Substitutions in a minibinder designed against a DUF11 domain-containing protein

The target was a DUF11 domain-containing protein from Eubacteriales, with this sequence: MEVNRVTNCATIRMGCTTIKSNEVETYLICDPVIVKAVDKEVAEVGDNLTYTITIDNPSLVPLTNVVFRDTLDDNLNYVYESFQVNGMGKMPVIEGQTLSYTLAKIEPTSQVEIVFQARIA

The starting design was a 65-residue minibinder: DEETLTVTEARNLLKKFILESGEKDALLKYQIAIRKLFAEVARSKLPGGRVSKSFVESLIAEAQQ

Predicted complex (target, then binder):
């Protein structure tokens, strides 16, 4: 069973997908969308910032092994044990200033919310 | 102050009223609305990534036309 129609649509773009095939049924393949937000516009050294990252899979195909990475500014220090995925505490892999976490699966038409804190140094 | 929603709250409304509407092209309309929502969140720069409820309602209204 074929999941995708192959087209010469080399213009599939992030946030918008239209899939065309040679005069046959076309599956619309949507890239996931991601947005990042912070709880404060203005802050002082020593303050904690809360980052929220929302990833939505608007397609009918599950996404698997989605690797989240966030490389923090040199002046930000990750707050230990603050990392949450859909409200549940998780332990990211930390390498220097980079947080990594593998999302095993994002179901069709579902989203994942990642939240963590960093302190301004 | 205008009522605002989180991205999650806004997306849940789009899912309920567009994706789950039962219309033939509901999936495509939902995908368009989601892209517009995420673009507006990034553009507005509201703390916490909030978006105006009226903007979300306008997306639903557009999809139901």
């Amino acid at each position: 069973m074929e999941v995708n129609r192959v087209t010469n649509c080399a213009t599939i773009r992030m946030g918008c997908t239209t899939i065309k095939s040679n005069e046959v049924e076309t599956y619309l393949i949507c890239d996931p969308v991601i947005v990042k937000a912070v709880d404060k516009e203005v802050a002082e050294v020593g303050d904690n910032l809360t980052y929220t990252i929302t990833i939505d899979n608007p397609s009918l195909v599950p996404l698997t092994n989605v690797v989240f990475r966030d490389t923090l500014d040199d002046n930000l220090n990750y707050v230990y044990e603050s990392f949450q995925v859909n409200g549940m505490g998780k332990m990211p892999v930390i390498e220097g200033q980079t947080l990594s976490y593998t999302l095993a699966k994002i179901e069709p038409t579902s989203q994942v919310e990642i939240v963590f804190q960093a302190r301004i140094a | 102050d205008e009522e605002t929603l989180t991205v999650t709250e806004a997306r849940n409304l789009l899912k309920k009223f567009i994706l789950e509407s039962g219309e033939k092209d509901a999936l495509l309309k939902y995908q368009i609305a989601i892209r517009k929502l995420f673009a507006e969140v990034a553009r507005s720069k509201l703390p916490g990534g909030r978006v105006s409820k009226s903007f979300v309602e306008s997306l639903i209204a557009e999809a139901q036309q």

All structures and binding outcomes described here were computed predictions, not measurements.

The first candidate changed the binder from K to L at position 15, in helix 1, and from F to I at position 38, in helix 2. When this pair was modeled, the complex was destabilized. Binder K15 had formed a hydrogen bond to the backbone of target T109, while F38 had rested on the target strand residues V33, I34, V35, T54 and D56. The altered binder could not be placed reliably, and the effects of the two substitutions could not be separated. The starting design was retained.

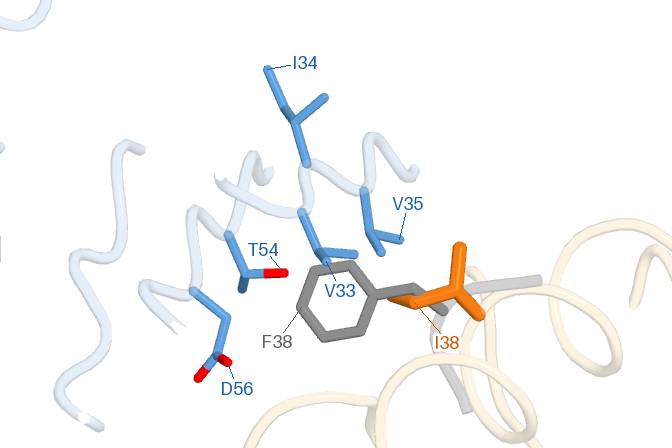
F to I at binder position 38 beside target V33, I34, V35, T54 and D56, with the old side chain gray, the new one orange and target residues blue. Throughout, dashed lines are the polar contacts of just the one model drawn; some don't hold up in repeat predictions, and the text doesn't count them.

The substitution of R to Y at position 35, in helix 2, was predicted to enhance affinity. The arginine had touched only target V33. The tyrosine kept that contact, reached target M1 and P58, and formed a hydrogen bond to the backbone of target D31. Elsewhere, binder D25 gained a salt bridge with target R5, and binder Y30 met target T109. A broad ring probably suited this largely nonpolar patch better than a flexible, charged chain. This candidate became the best design so far.

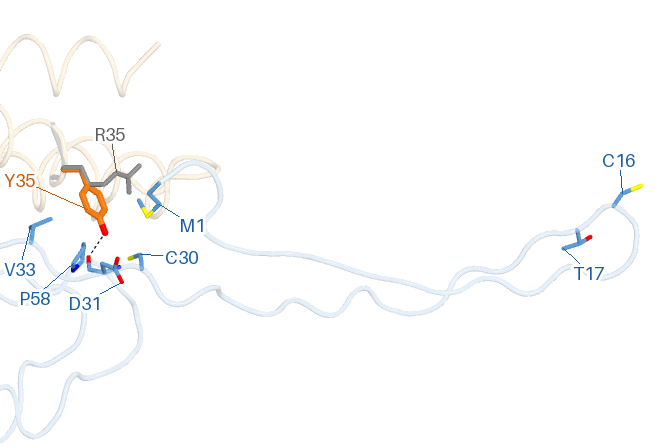
R to Y at binder position 35, with target M1, D31, V33 and P58.

Combining Q to H at position 31 with I to F at position 34, both in helix 2, was expected to make binding much weaker. Binder Q31 had lain against target M1, C30 and P58, with hydrogen bonds to N4 and the P58 backbone, and binder I34 had contacted target D56 and P58. No dependable binding arrangement emerged. Either new ring might have crowded the area around P58, and the pair was dropped.

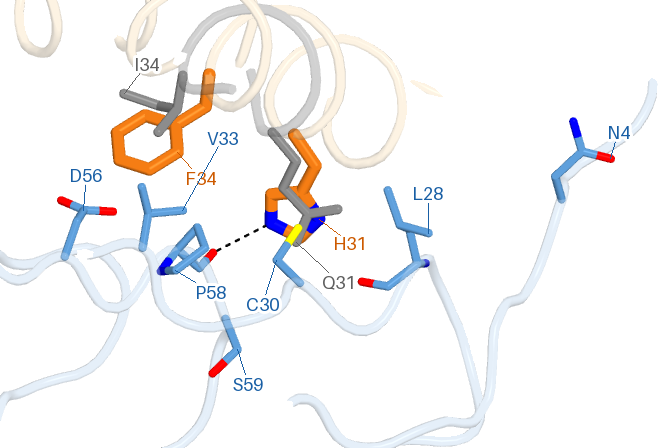
Q to H at binder position 31 and I to F at position 34, with target N4, C30, D56 and P58.

The next candidate, F to S at position 38, appeared in the model to impair binding severely. The phenylalanine had covered the target strands from V33 and V35 across to T54 and D56, whereas with serine the position of the binder was uncertain. A small polar side chain presumably could not bury that mostly hydrophobic surface. F38 was kept.

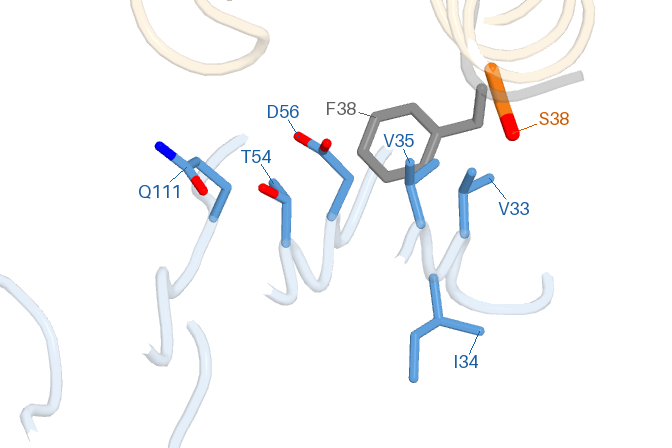
F to S at binder position 38, with target V33, I34, V35, T54 and D56.

When L to I at position 27, in helix 2, was modeled, the stability of the complex was essentially unaffected. The leucine had contacted target Y27 and L60, and the isoleucine retained only L60. The salt bridge from binder D25 to target R5 also disappeared, as did the contact of binder L28 with target V3. Either aliphatic side chain seemed adequate here, and the best design so far kept L27.

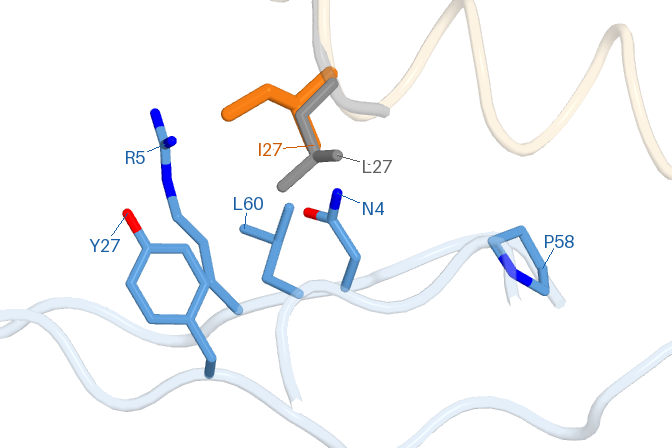
L to I at binder position 27, with target R5, Y27 and L60.

Taken alone, Q to H at position 31 was predicted to reduce affinity greatly. In place of the glutamine's hydrogen bonds to target N4 and the P58 backbone, there was no well-defined interface to inspect. Histidine can also form hydrogen bonds, but its rigid ring probably could not reproduce the reach and geometry of the amide. The substitution was rejected, and it was sufficient to account for the earlier loss in combination with the change at position 34.

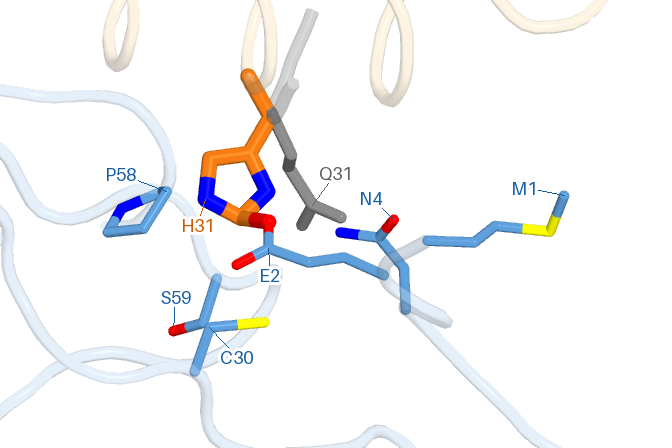
Q to H at binder position 31, with target M1, N4, C30 and P58.

There was reason to expect that Y to L at position 35 would make binding weaker. The tyrosine had spanned target M1, V33 and P58 and bonded to the D31 backbone, but the leucine only grazed V33. Binder Q31 also lost target C30, binder I34 lost target P58, and the salt bridge of binder D25 broke. Hydrophobic character alone was apparently not enough at this position, so Y35 stayed.

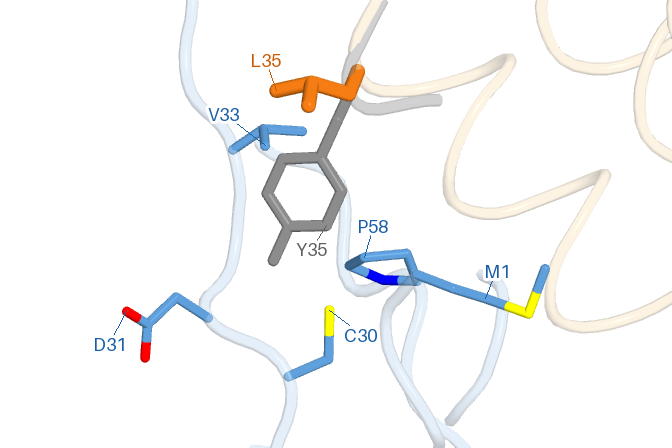
Y to L at binder position 35, with target M1, D31, V33 and P58.

Modeled next was Q to W at position 31, which appeared to impair binding severely. The glutamine had fitted among target M1, N4, C30 and P58, and no reliable fit was found with tryptophan. As with histidine, a rigid ring was probably a poor match for a site occupied by a slender polar side chain. The candidate was discarded.

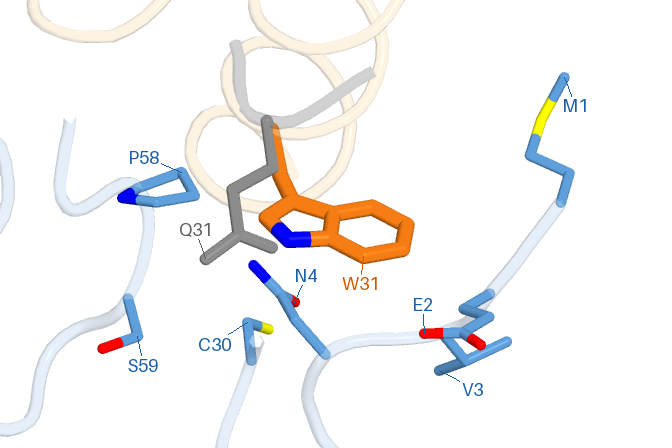
Q to W at binder position 31, with target M1, N4, C30 and P58.

When L to P at position 46, in the loop after helix 2, was modeled, the complex was about as stable as before. The leucine had made no consistent contact with the target, whereas the proline lay against target V38 and E41. Binder P47 additionally reached target D39, while binder L28 lost target V3. The added loop contacts brought no clear net benefit, and the substitution was not adopted from this candidate.

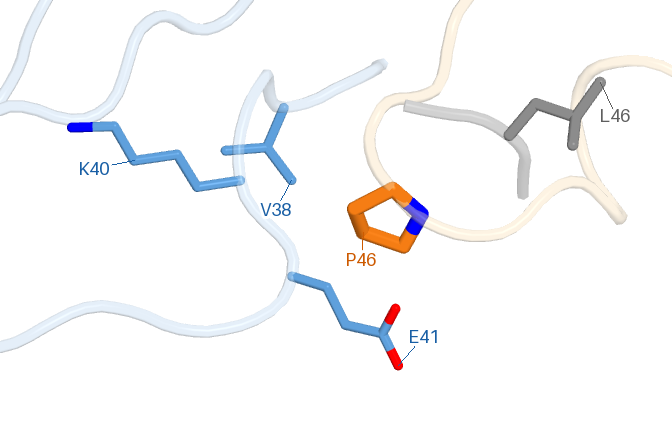
L to P at binder position 46, with the old binder overlaid on the new pose beside target V38, K40 and E41.

The variant carrying Q to S at position 31 and V to W at position 41, both in helix 2, was predicted to have far lower affinity. Binder Q31 had bonded to target N4 and the P58 backbone, and V41 had touched target V35. The new complex was too uncertain for contacts to be assigned. Serine may have been too short, or tryptophan too bulky, but neither effect was isolated. Both substitutions were set aside.

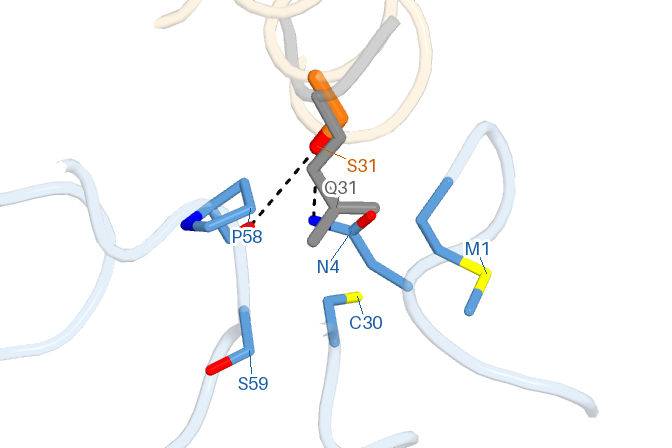
Q to S at binder position 31, with target M1, N4, C30 and P58.

Together, V to M at position 7, in helix 1, and L to K at position 28, in helix 2, were expected to make binding neither clearly stronger nor weaker. The methionine contacted target T54, as the valine had. The leucine had rested on target V3 and N4, whereas the lysine only brushed M1, E2 and N4. Binder R11 and D25 lost their salt bridges to target D56 and R5, and binder I34 lost target P58. These losses were either inexpensive or offset in a way the contacts did not reveal. Neither substitution was carried forward.

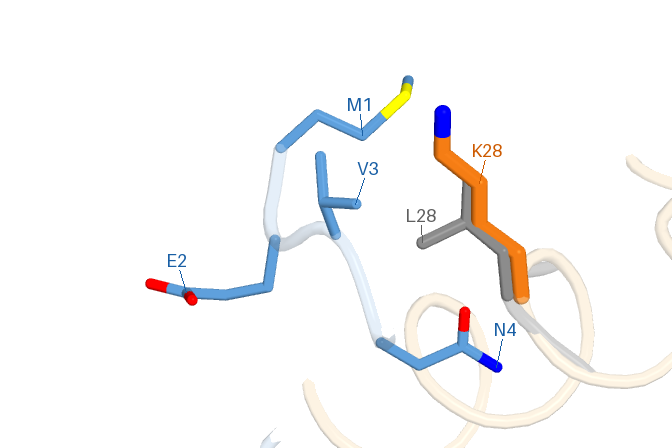
L to K at binder position 28, with target M1, E2, V3 and N4.

In the model, Y to F at position 35 appeared to leave binding essentially unaffected. The hydrogen bond to the target D31 backbone was gone, and of the tyrosine's other contacts only a light touch on V33 remained. Binder R11 gained a hydrogen bond to the target T109 backbone and a contact with S110, while binder L28 lost target V3. Comparison with leucine suggested that the aromatic ring mattered more than the hydroxyl, although the similarly sparse contacts of leucine and phenylalanine did not explain their difference. Y35 was retained.

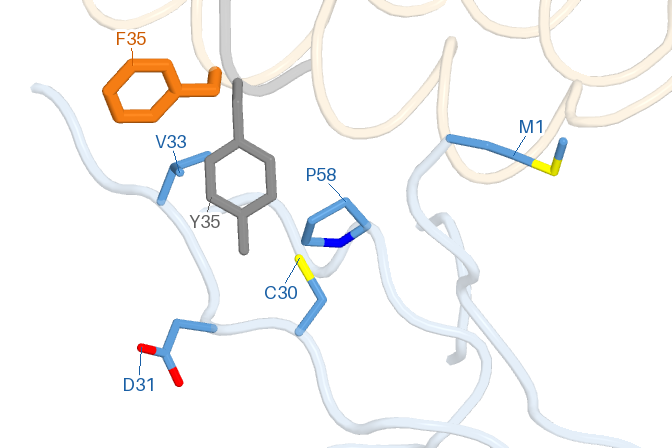
Y to F at binder position 35, with target M1, D31, V33 and P58.

When F to W at position 38 was modeled, the complex was destabilized. The phenylalanine's seat on target V33, I34, V35, T54 and D56 gave way to an unresolved arrangement. The penalty was smaller than with serine, consistent with a site that preferred a hydrophobic ring but was also selective about its size and shape. The best design so far was unchanged.

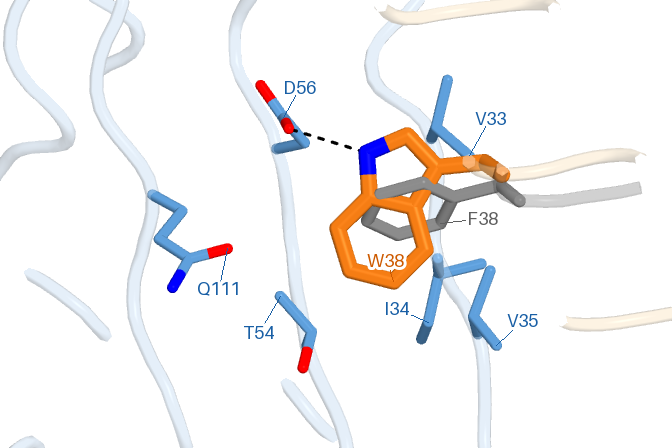
F to W at binder position 38, with target V33, I34, V35, T54 and D56.

The substitution of F to V at position 17, in helix 1, was predicted to enhance affinity. Neither residue made sustained contact with the target. Along the same helix, however, binder T8 gained a hydrogen bond to target E113, and binder R11 gained one to the target T109 backbone along with a contact on S110. The smaller side chain may have let helix 1 settle more favorably against the target. This candidate became the best design so far, carrying V17 and Y35.

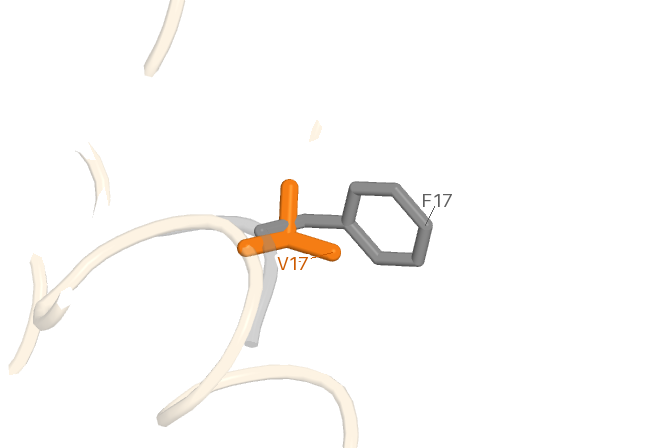
F to V at binder position 17, with no target residue near enough to be drawn.

There was reason to expect that Y to D at position 35 would make binding much weaker. The tyrosine had contacted target V33 and P58 and bonded to the D31 backbone, while the aspartate scarcely reached M1 and V33. Binder Y30 and I34 lost target T109 and P58, respectively. A short, negatively charged side chain probably covered the nonpolar patch poorly and may also have been repelled by target D31. The substitution was rejected.

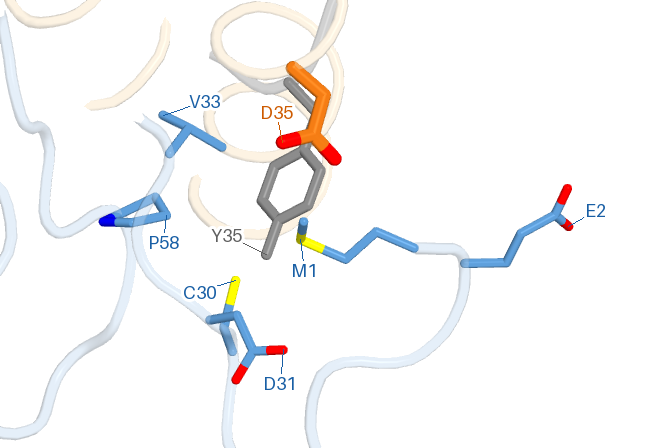
Y to D at binder position 35, with target M1, D31, V33 and P58.

The following candidate modeled Y to F at position 30, in helix 2, and it appeared to enhance binding. Both rings lay against target P58 and T109, so the contacts did not explain the gain. One possibility was that the hydroxyl had been partly shielded from water without finding a hydrogen-bonding partner. F30 was added to the best design so far.

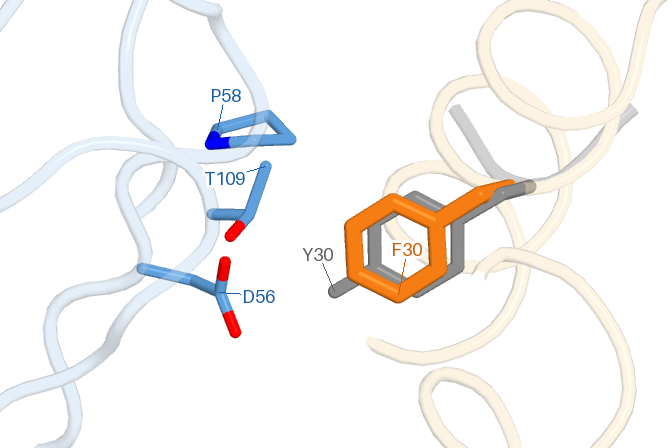
Y to F at binder position 30, with target D56, P58 and T109.

When E to D at position 20, in helix 1, was modeled together with L to P at position 46, in the loop, the complex was stabilized. Neither acidic residue engaged the target steadily, nor had the leucine, and the proline only skimmed target A37. Binder K15 lost its hydrogen bonds to target T109. The contacts therefore offered no explanation, although proline might have stiffened the loop. Because proline alone had been neutral in an earlier design and aspartate was not tested alone, neither could be credited. Both were carried forward.

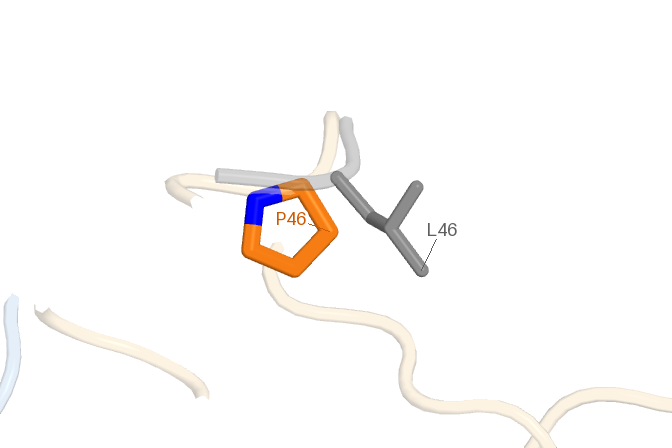
L to P at binder position 46, with no target residue near enough to be drawn.

The variant with F to K at position 38 was predicted to reduce affinity sharply. The phenylalanine had still covered the strand surface around target V33, V35 and T54, and with lysine the binder had no trustworthy placement. Although target D56 offered a nearby negative charge, losing the ring and burying a charged group among valines probably outweighed any attraction. F38 remained.

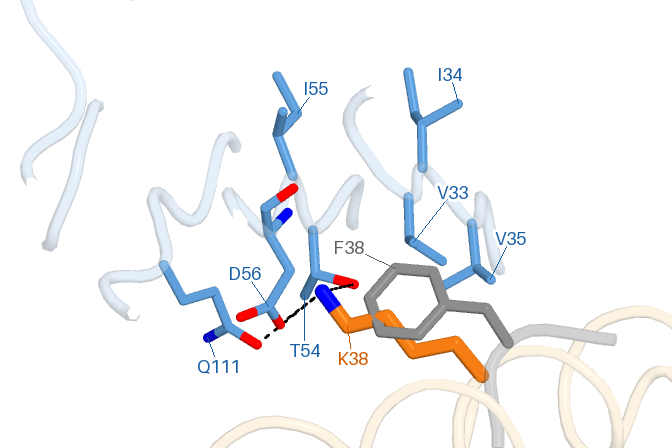
F to K at binder position 38, with target V33, I34, V35, T54 and D56.

Pairing I to V at position 34, in helix 2, with P to V at position 47, in the loop, was expected to make binding much weaker. Each valine kept the partners of its predecessor: target D56 and P58 at position 34, and target E41 at position 47. Binder L28 and Q31 lost target M1, and F30 lost target T109, while Q31 regained its hydrogen bond to target N4 and D25 its salt bridge to target R5. This exchange did not readily explain so large a penalty. Looser helix packing or a more flexible loop could have contributed, and neither substitution was kept.

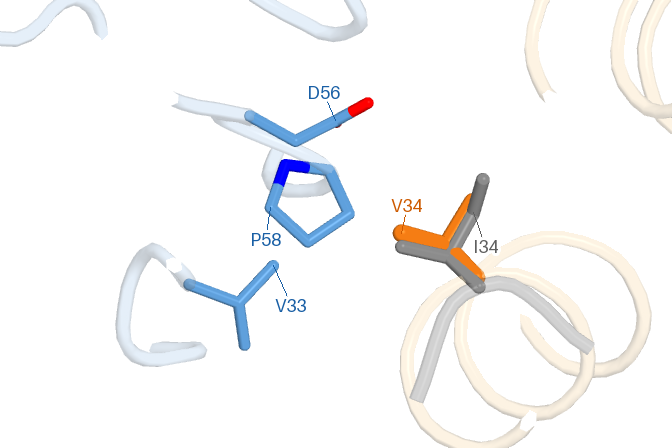
I to V at binder position 34, with target V33, D56 and P58.

The best design overall carried F to V at position 17, E to D at position 20, Y to F at position 30, R to Y at position 35 and L to P at position 46. It was predicted to bind far better than the starting design, and its interface was modeled with confidence. Its sequence was: DEETLTVTEARNLLKKVILDSGEKDALLKFQIAIYKLFAEVARSKPPGGRVSKSFVESLIAEAQQ

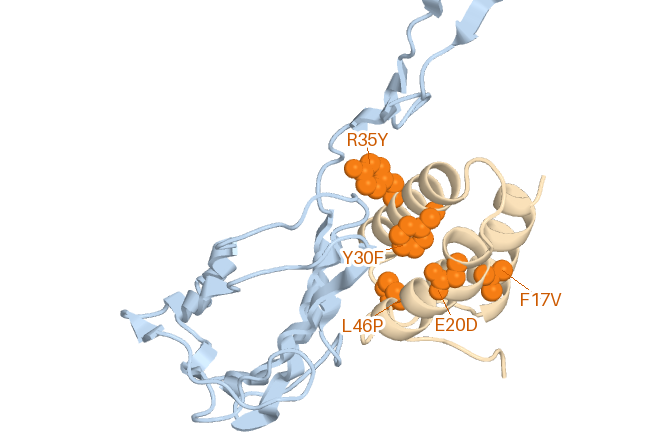
The whole final complex, with the target pale blue, the binder pale orange and the side chains that differ from the start shown as orange spheres.

Overall, the predictions favored an interface carried by binder helix 2, especially positions 31, 35 and 38. At position 38 they favored phenylalanine on the target strands around V33, V35 and T54, over small polar, charged or larger aromatic replacements. At position 31 they favored glutamine, bonded to the target P58 backbone, and strongly disfavored histidine and tryptophan. Position 35 did best with tyrosine or phenylalanine near target V33, less well with arginine or leucine, and very poorly with aspartate. Phenylalanine was preferred to tyrosine at position 30, and either leucine or isoleucine served at position 27 against target L60.

Around this core, the favored design used binder T8 and R11 for polar contacts with target Q111, E113, D56 and T109, while binder P47 met target E41 and G48 made a backbone hydrogen bond with target V38. The predictions also favored valine at position 17 and the combination of D20 and P46, despite their having little or no target contact. They argued against replacing binder I34 and P47 together with valines and, most consistently, against replacing Q31 or F38 or giving up the aromatic ring at position 35.